Mutations in a minibinder against a Caudoviricetes peptidase

The target is a peptidase from unclassified Caudoviricetes, or possibly one domain of it: MKIPKYKGNPQLVALWQNKLMRMIEEKELRFDIDINMVGGKITWCPFEPEFRPIVVISDDYLNTEFLNGVMAVLHEIGHYIDVNRYNYNPNIIFGEMGNLHFEISAWEHAFKLARKIGFNEFNTLRDDALFCLRTYYDQMSLWSKLDRNYGFKGEHPSWEEATERINQAHKQAVKAYKSALLRV

The starting design is a 72-residue minibinder: MTKVEKAVEKFVNTIYKYEHVGPEKMLEFLESFLKELEEILEETEDEEEKELTKEVIEDVKEMIERTKKEIR

Predicted structure:
Amino acid sequence: MKIPKYKGNPQLVALWQNKLMRMIEEKELRFDIDINMVGGKITWCPFEPEFRPIVVISDDYLNTEFLNGVMAVLHEIGHYIDVNRYNYNPNIIFGEMGNLHFEISAWEHAFKLARKIGFNEFNTLRDDALFCLRTYYDQMSLWSKLDRNYGFKGEHPSWEEATERINQAHKQAVKAYKSALLRV
Amino acid sequence: MTKVEKAVEKFVNTIYKYEHVGPEKMLEFLESFLKELEEILEETEDEEEKELTKEVIEDVKEMIERTKKEIR
Repeated sequence: MKIPKYKGNPQLVALWQNKLMRMIEEKELRFDIDINMVGGKITWCPFEPEFRPIVVISDDYLNTEFLNGVMAVLHEIGHYIDVNRYNYNPNIIFGEMGNLHFEISAWEHAFKLARKIGFNEFNTLRDDALFCLRTYYDQMSLWSKLDRNYGFKGEHPSWEEATERINQAHKQAVKAYKSALLRV
Repeated sequence: MTKVEKAVEKFVNTIYKYEHVGPEKMLEFLESFLKELEEILEETEDEEEKELTKEVIEDVKEMIERTKKEIR
């Protein structure tokens, strides 16, 4: 299943984009659109603490017919939260294959950040998170055939554990959203 | 480094560079990777490398089928 066109109001996508830009500003992050990029990334310098991290995203972010750009930025800000918490661990900064825990954690943060900006397409976010995470498990399998010690040397969360963590983040976000609607 | 190892490294670096490779673009990368692997299998004389390449080909075919299901 491909990421479908957003069937709601494109002005909501623009609103979410604006709230993300304000969040990026408040966290003192830089932001750039790269027309040659597919997807997104966050860049951090572990050897220069005053380096302002930069979120770089493809020009797909500008297309308000789709949610993938908003969801990509949510994920990259999620990485920033972990990098900031764990202070200059380079494996976190680049989404290194050997640390699937932090990829899952970035998506868990993305669900919480989605709530903060009023993003409510939680099923699409769950599907995107699981698709992206599966590609890391596939890459680890390929590397494992070629180099026994490549990447992660200890235990990774299993695919089943990753799925359960994302399902719990999704459940919590949906529950919180429904509770907020009732409090009016 | 063997031809199959170079091909895997190239593929992984291509997709690892970007977090949100959608299923349509991923399929494109996977099909290109499969074609390269099939060429390596035909050219490689070493029996151990042939067997490794066959194993990688089977994994990539599974990834392709799974990715196609994500598109429909």

All structures and binding effects here are model predictions, so experiments might show something different.

The first variant is V21A/M26Y, and its predicted effect on binding is favorable. In the binder's second helix, Y26 rests against the target's F131 and T135 as the methionine did, and adds a hydrogen bond to the target's D138. Binder position 21, in the preceding loop, only grazes the target either way. The pose also shifts, bringing the binder's T67 and E70 into polar contact with the target's R134. The new bond from Y26 is a plausible contributor, but the mutations arrive together and cannot be credited separately. Both go into the running best.

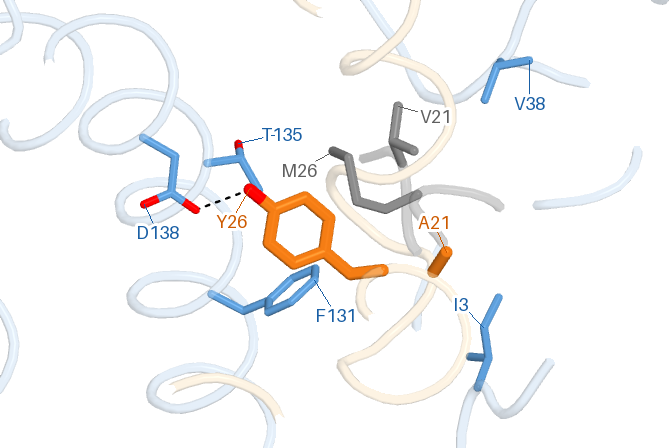
V21A/M26Y, with old side chains in gray, new ones in orange, and the target's I3, V38, F131, T135 and D138 in blue. Throughout, dashed lines are the polar contacts of just the one model drawn; the text goes by what most predictions agree on, which may be fewer bonds.

Should E55Q be made, recognition of the target is expected to continue unaltered. This residue in the binder's third helix only brushes the target's K145, whether as an acid or an amide, so its charge probably matters little. The running best keeps E55.

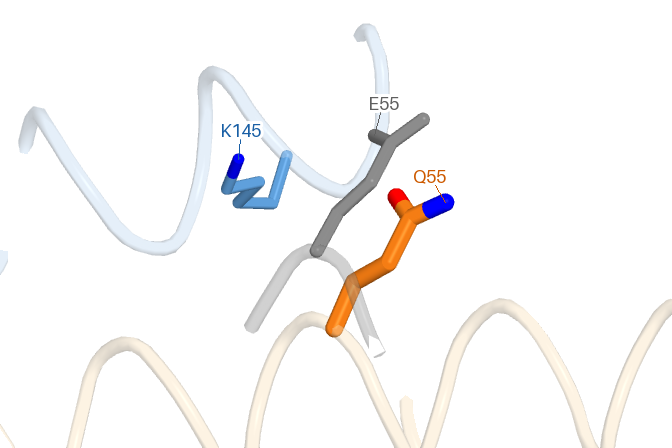
E55Q beside the target's K145.

Under Y26R, the interface is predicted to become weaker. The arginine still lies against the target's F131 and hydrogen bonds to T135, but the bond to D138 is gone, and no salt bridge replaces it despite the opposite charges. The binder's T67 and E70 also lose their hold on the target's R134. A rigid ring with a polar tip seems to suit this spot better than a flexible cation, and Y26 stays.

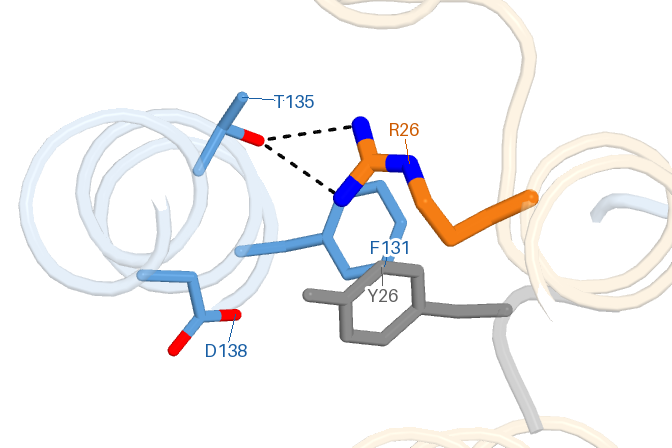
Y26R with the target's F131, T135 and D138.

Following V12T, the target is predicted to be bound better than by the running best. In the binder's first helix, valine sits against the target's Q139 and W143. Threonine has nearly the same shape but carries a hydroxyl, and it hydrogen bonds to W143. Elsewhere, the binder's F33 comes into contact with the target's L142. Either change could account for the gain, and V12T is carried forward.

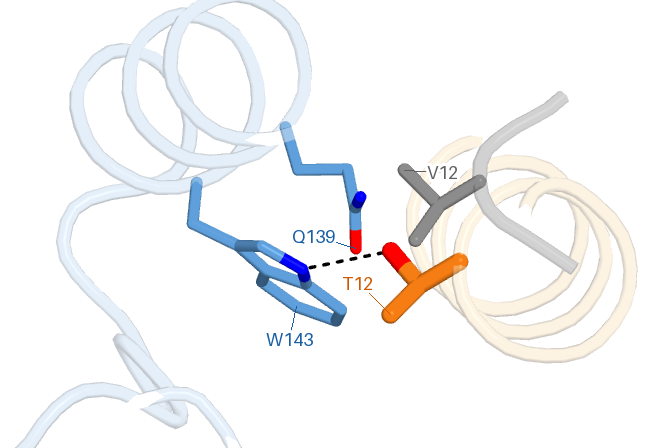
V12T with the target's Q139 and W143.

Carrying F11Y, the binder forms a modelled interaction weaker than that of the running best. F11, in the first helix, leans on the target's L142, whereas tyrosine finds no lasting contact. The binder's H20 also loses its hydrogen bond to the target's D128. The added hydroxyl is probably hard to accommodate beside a leucine, which offers it no partner. F11 is retained.

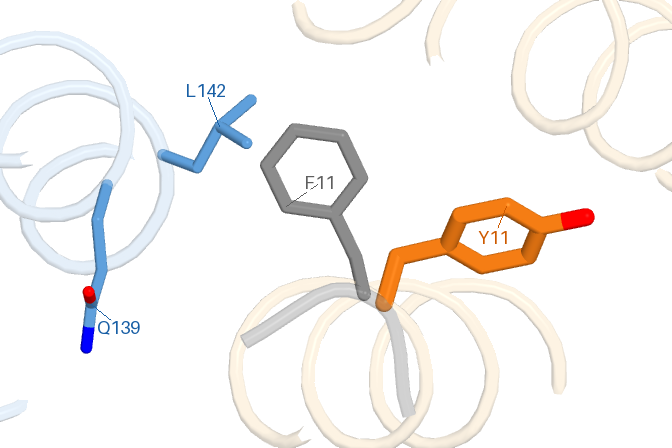
F11Y with the target's Q139 and L142.

The computed effect of Y26D/V56T on binding is severely detrimental. The binder can no longer be placed reliably on the target, so there are no new contacts to read. Aspartate removes the ring that covered the target's F131 and T135 and could put a negative charge near its D138. Threonine adds polarity at a third-helix position that skims the target's L142, K145 and L146. Either mutation might do the damage, and neither is kept.

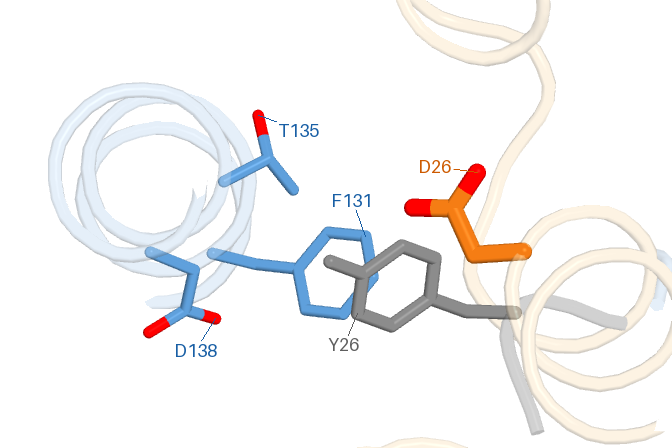
Y26D with the target's F131, T135 and D138.

If V8R is made, predicted recognition of the target deteriorates sharply. V8, in the binder's first helix, nestles among the target's L142, W143 and L146. Arginine keeps W143 and L146 but loses L142, and the binder's nearby E5 and E9 come away from the same patch. The likely trouble is a long, charged side chain where a small hydrophobic one fitted. The running best keeps V8.

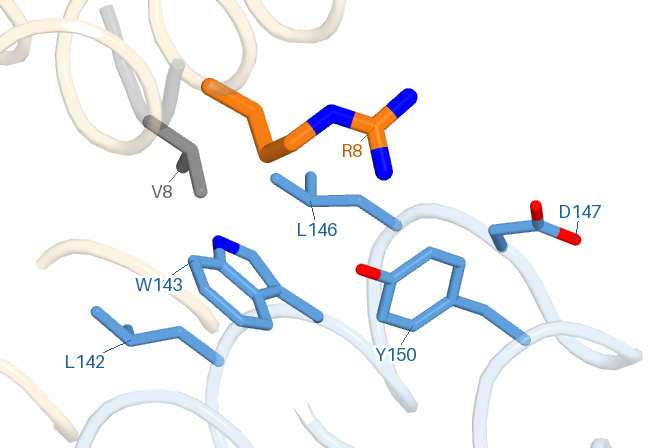
V8R with the target's L142, W143, L146, D147 and Y150.

Under E5M, the modelled interface becomes neither stronger nor weaker. Near the start of the binder's first helix, methionine preserves the contact with the target's L146 but gives up a salt bridge to R148. That bridge may be worth little, or a greasier contact with the leucine may offset its loss. E5 stays.

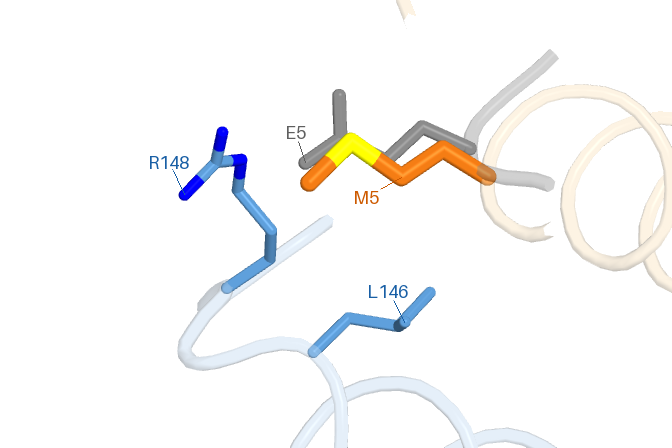
E5M with the target's L146 and R148.

Following Y18F, the target is expected to be bound about as well as by the running best. Either ring at this binder loop position makes only glancing contact with the target's F131, so the hydroxyl appears dispensable. The binder's E9 and N13 pick up contacts with the target's Y150 to no evident benefit, and the mutation is not adopted.

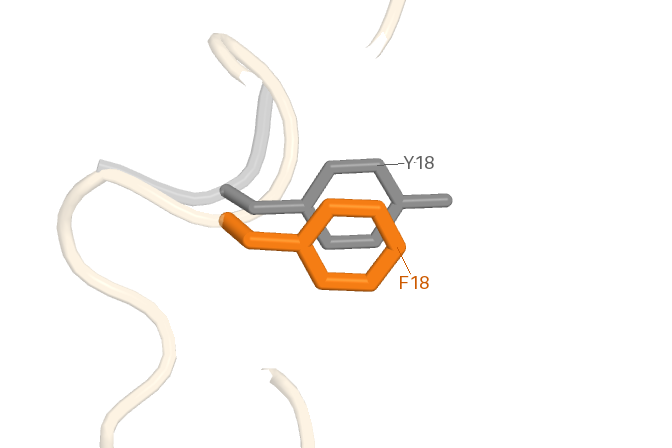
Y18F, with no target residue near enough to be drawn.

With D59M/M63K, the binder's predicted interaction with the target is stronger than that of the running best. Both positions lie in the third helix. D59 hydrogen bonded to the target's S141 and touched K145, while methionine stretches across S141, L142 and K145. K63 keeps the old methionine's contacts with the target's D138 and L142, adding a salt bridge to D138 and a hydrogen bond to S141. The pair seems to match the surface better, with a nonpolar chain by the leucine and a positive charge by the acid, though their separate shares are unknown. Both are carried forward.

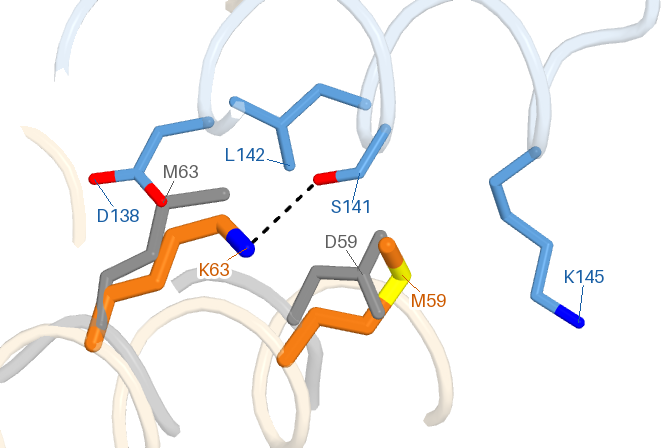
D59M/M63K with the target's D138, S141, L142 and K145.

The predicted effect of F29I on binding is neutral. Neither side chain at this position in the binder's second helix makes a persistent contact with the target, which probably explains the indifference. The binder's E55 slips off the target's K145 at no apparent cost. F29 remains.

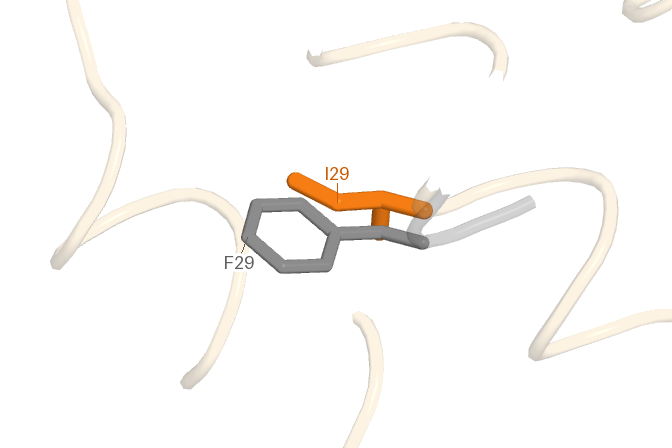
F29I, with no target residue close enough to show.

Should T12V/K17E be introduced, recognition is predicted to stay much the same. Restoring the binder's valine trades the hydrogen bond to the target's W143 and the contact with Y150 for close contact with Q139 and W143. Position 17, at the end of the first helix, hardly reaches the target's V38 with either charge. Given the earlier gain from V12T, threonine's advantage may depend on its surroundings, or K17E may compensate; the contacts do not settle it. The running best keeps T12 and K17.

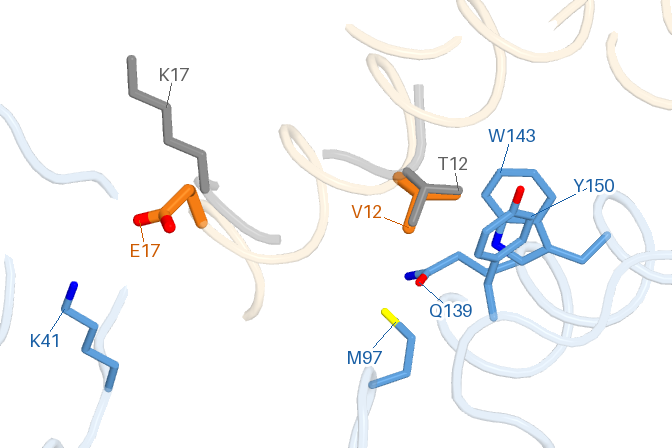
T12V/K17E with the target's K41, M97, Q139, W143 and Y150.

Under K63R, the computed interface neither gains nor loses strength. Arginine reproduces the lysine's salt bridge to the target's D138, its hydrogen bond to S141 and its contact with L142. An extra bond to the D138 backbone brings no clear advantage, suggesting that either long, positive side chain will serve. K63 stays.

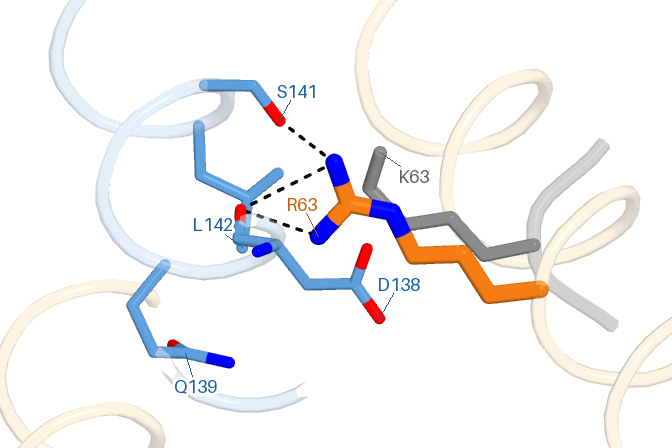
K63R with the target's D138, Q139, S141 and L142.

Following T12H/Y26F, the target is predicted to be bound far worse than by the running best. The binder's H12 touches the target's M97, W143 and Y150 and hydrogen bonds to Q139, but lacks threonine's bond to W143. The binder's F26 still covers the target's F131 and T135, but has no hydroxyl for D138. The binder's F33 also leaves the target's L142. The lost hydrogen bonds or the histidine's bulk could be responsible, and this variant cannot tell them apart. Both mutations are dropped.

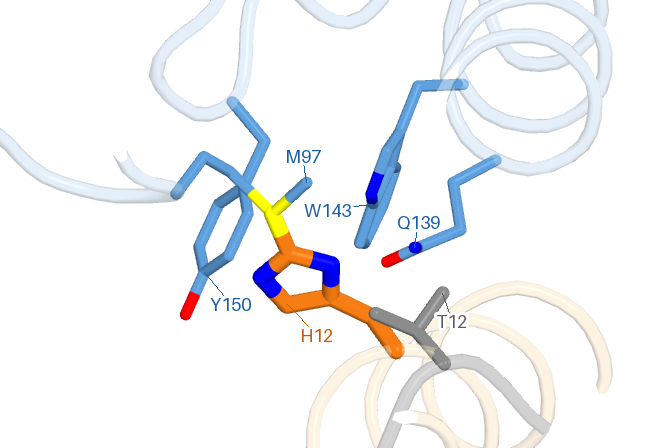
T12H with the target's M97, Q139, W143 and Y150.

Carrying P23F/V60F, the binder is expected to interact more weakly than the running best does. F23, at the start of the second helix, keeps proline's contact with the target's F131 and reaches R134, while F60 in the third helix settles against the target's L142, which valine only grazed. These added contacts do not explain the loss. The binder's Y18 does leave the target's V38, and the bulky rings may disturb the loop or the fit between helices. Neither mutation is kept.

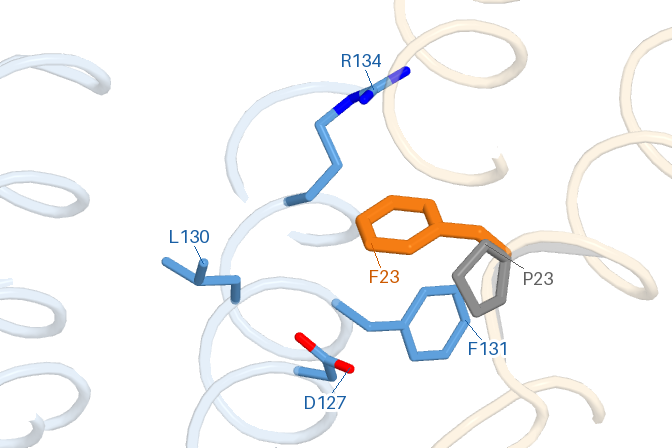
P23F, with the old binder laid onto the new pose, beside the target's D127, L130, F131 and R134.

The modelled effect of Y18N on binding is favorable. In the binder's loop, asparagine touches the target's V38 just as tyrosine did, so the local contact offers no explanation. Elsewhere, the binder's T12 gains a hydrogen bond to the target's Q139, and the binder's K25 meets V38. A smaller residue that is comfortable in turns may let the loop and flanking helices seat better. Y18N joins the running best.

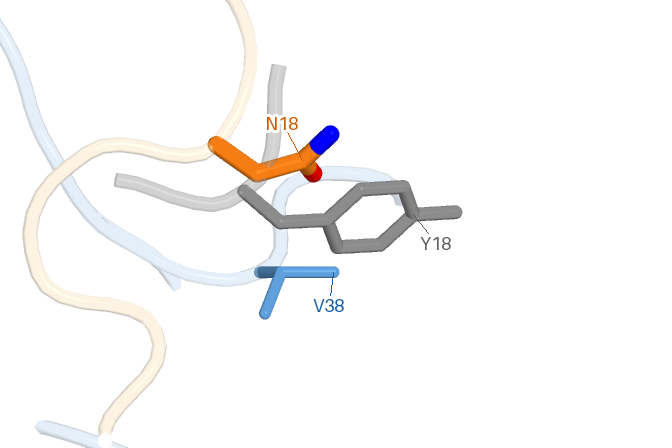
Y18N beside the target's V38.

Under F33Y, the interface is predicted to weaken. F33, in the binder's second helix, rests on the target's L142, and tyrosine fails to hold this or any other target contact. As with F11Y, a hydroxyl seems poorly suited to the nonpolar surroundings of that leucine. New contacts from the binder's E70 and I71 to the target's M1 and K2 do not make up for it, and F33 stays.

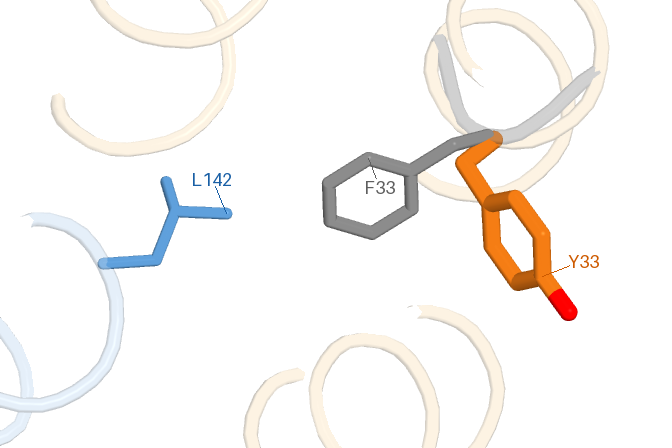
F33Y beside the target's L142.

The best design overall carries V12T/Y18N/V21A/M26Y/D59M/M63K and is predicted to bind far better than the start, with a confidently modelled interface: MTKVEKAVEKFTNTIYKNEHAGPEKYLEFLESFLKELEEILEETEDEEEKELTKEVIEMVKEKIERTKKEIR

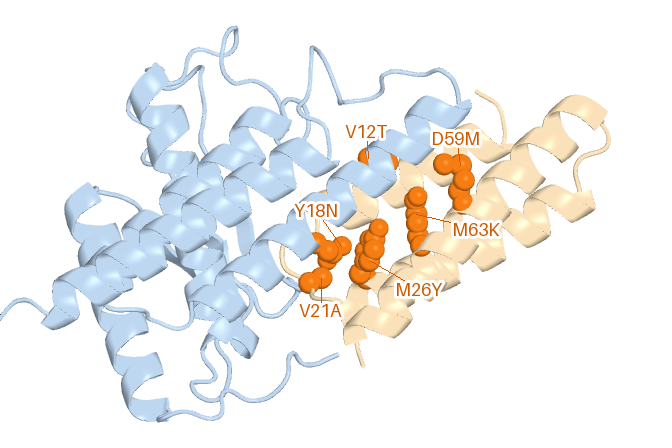
The whole final complex, with the target in pale blue, the binder in pale orange, and side chains that differ from the start as orange spheres.

The predictions favor a binder that covers the target's helical surface from F131 to L146, with nonpolar side chains around L142, W143 and L146. On the binder, that means a small hydrophobic residue at position 8 and phenylalanines at 11 and 33. They also favor methionine at 59 together with lysine or arginine at 63, which pairs with the target's D138 and S141.

Beside that patch, the favored binder residues combine a close fit with a hydrogen bond. Tyrosine at 26 spans the target's F131, T135 and D138, and every variant that replaces it fares worse, although only Y26R does so alone. Threonine at 12 bonds to the target's Q139 and W143, though valine does as well alongside K17E. In the binder's loop, asparagine is preferred to tyrosine at 18, while E19 and H20 contact the target closely but are never varied. Binder positions 5, 29 and 55 tolerate the substitutions tried.

What the predictions discourage is a large charged residue at binder position 8, a hydroxyl on the ring at 11 or 33, giving up the tyrosine at 26, and bulky aromatics at 23 and 60 together.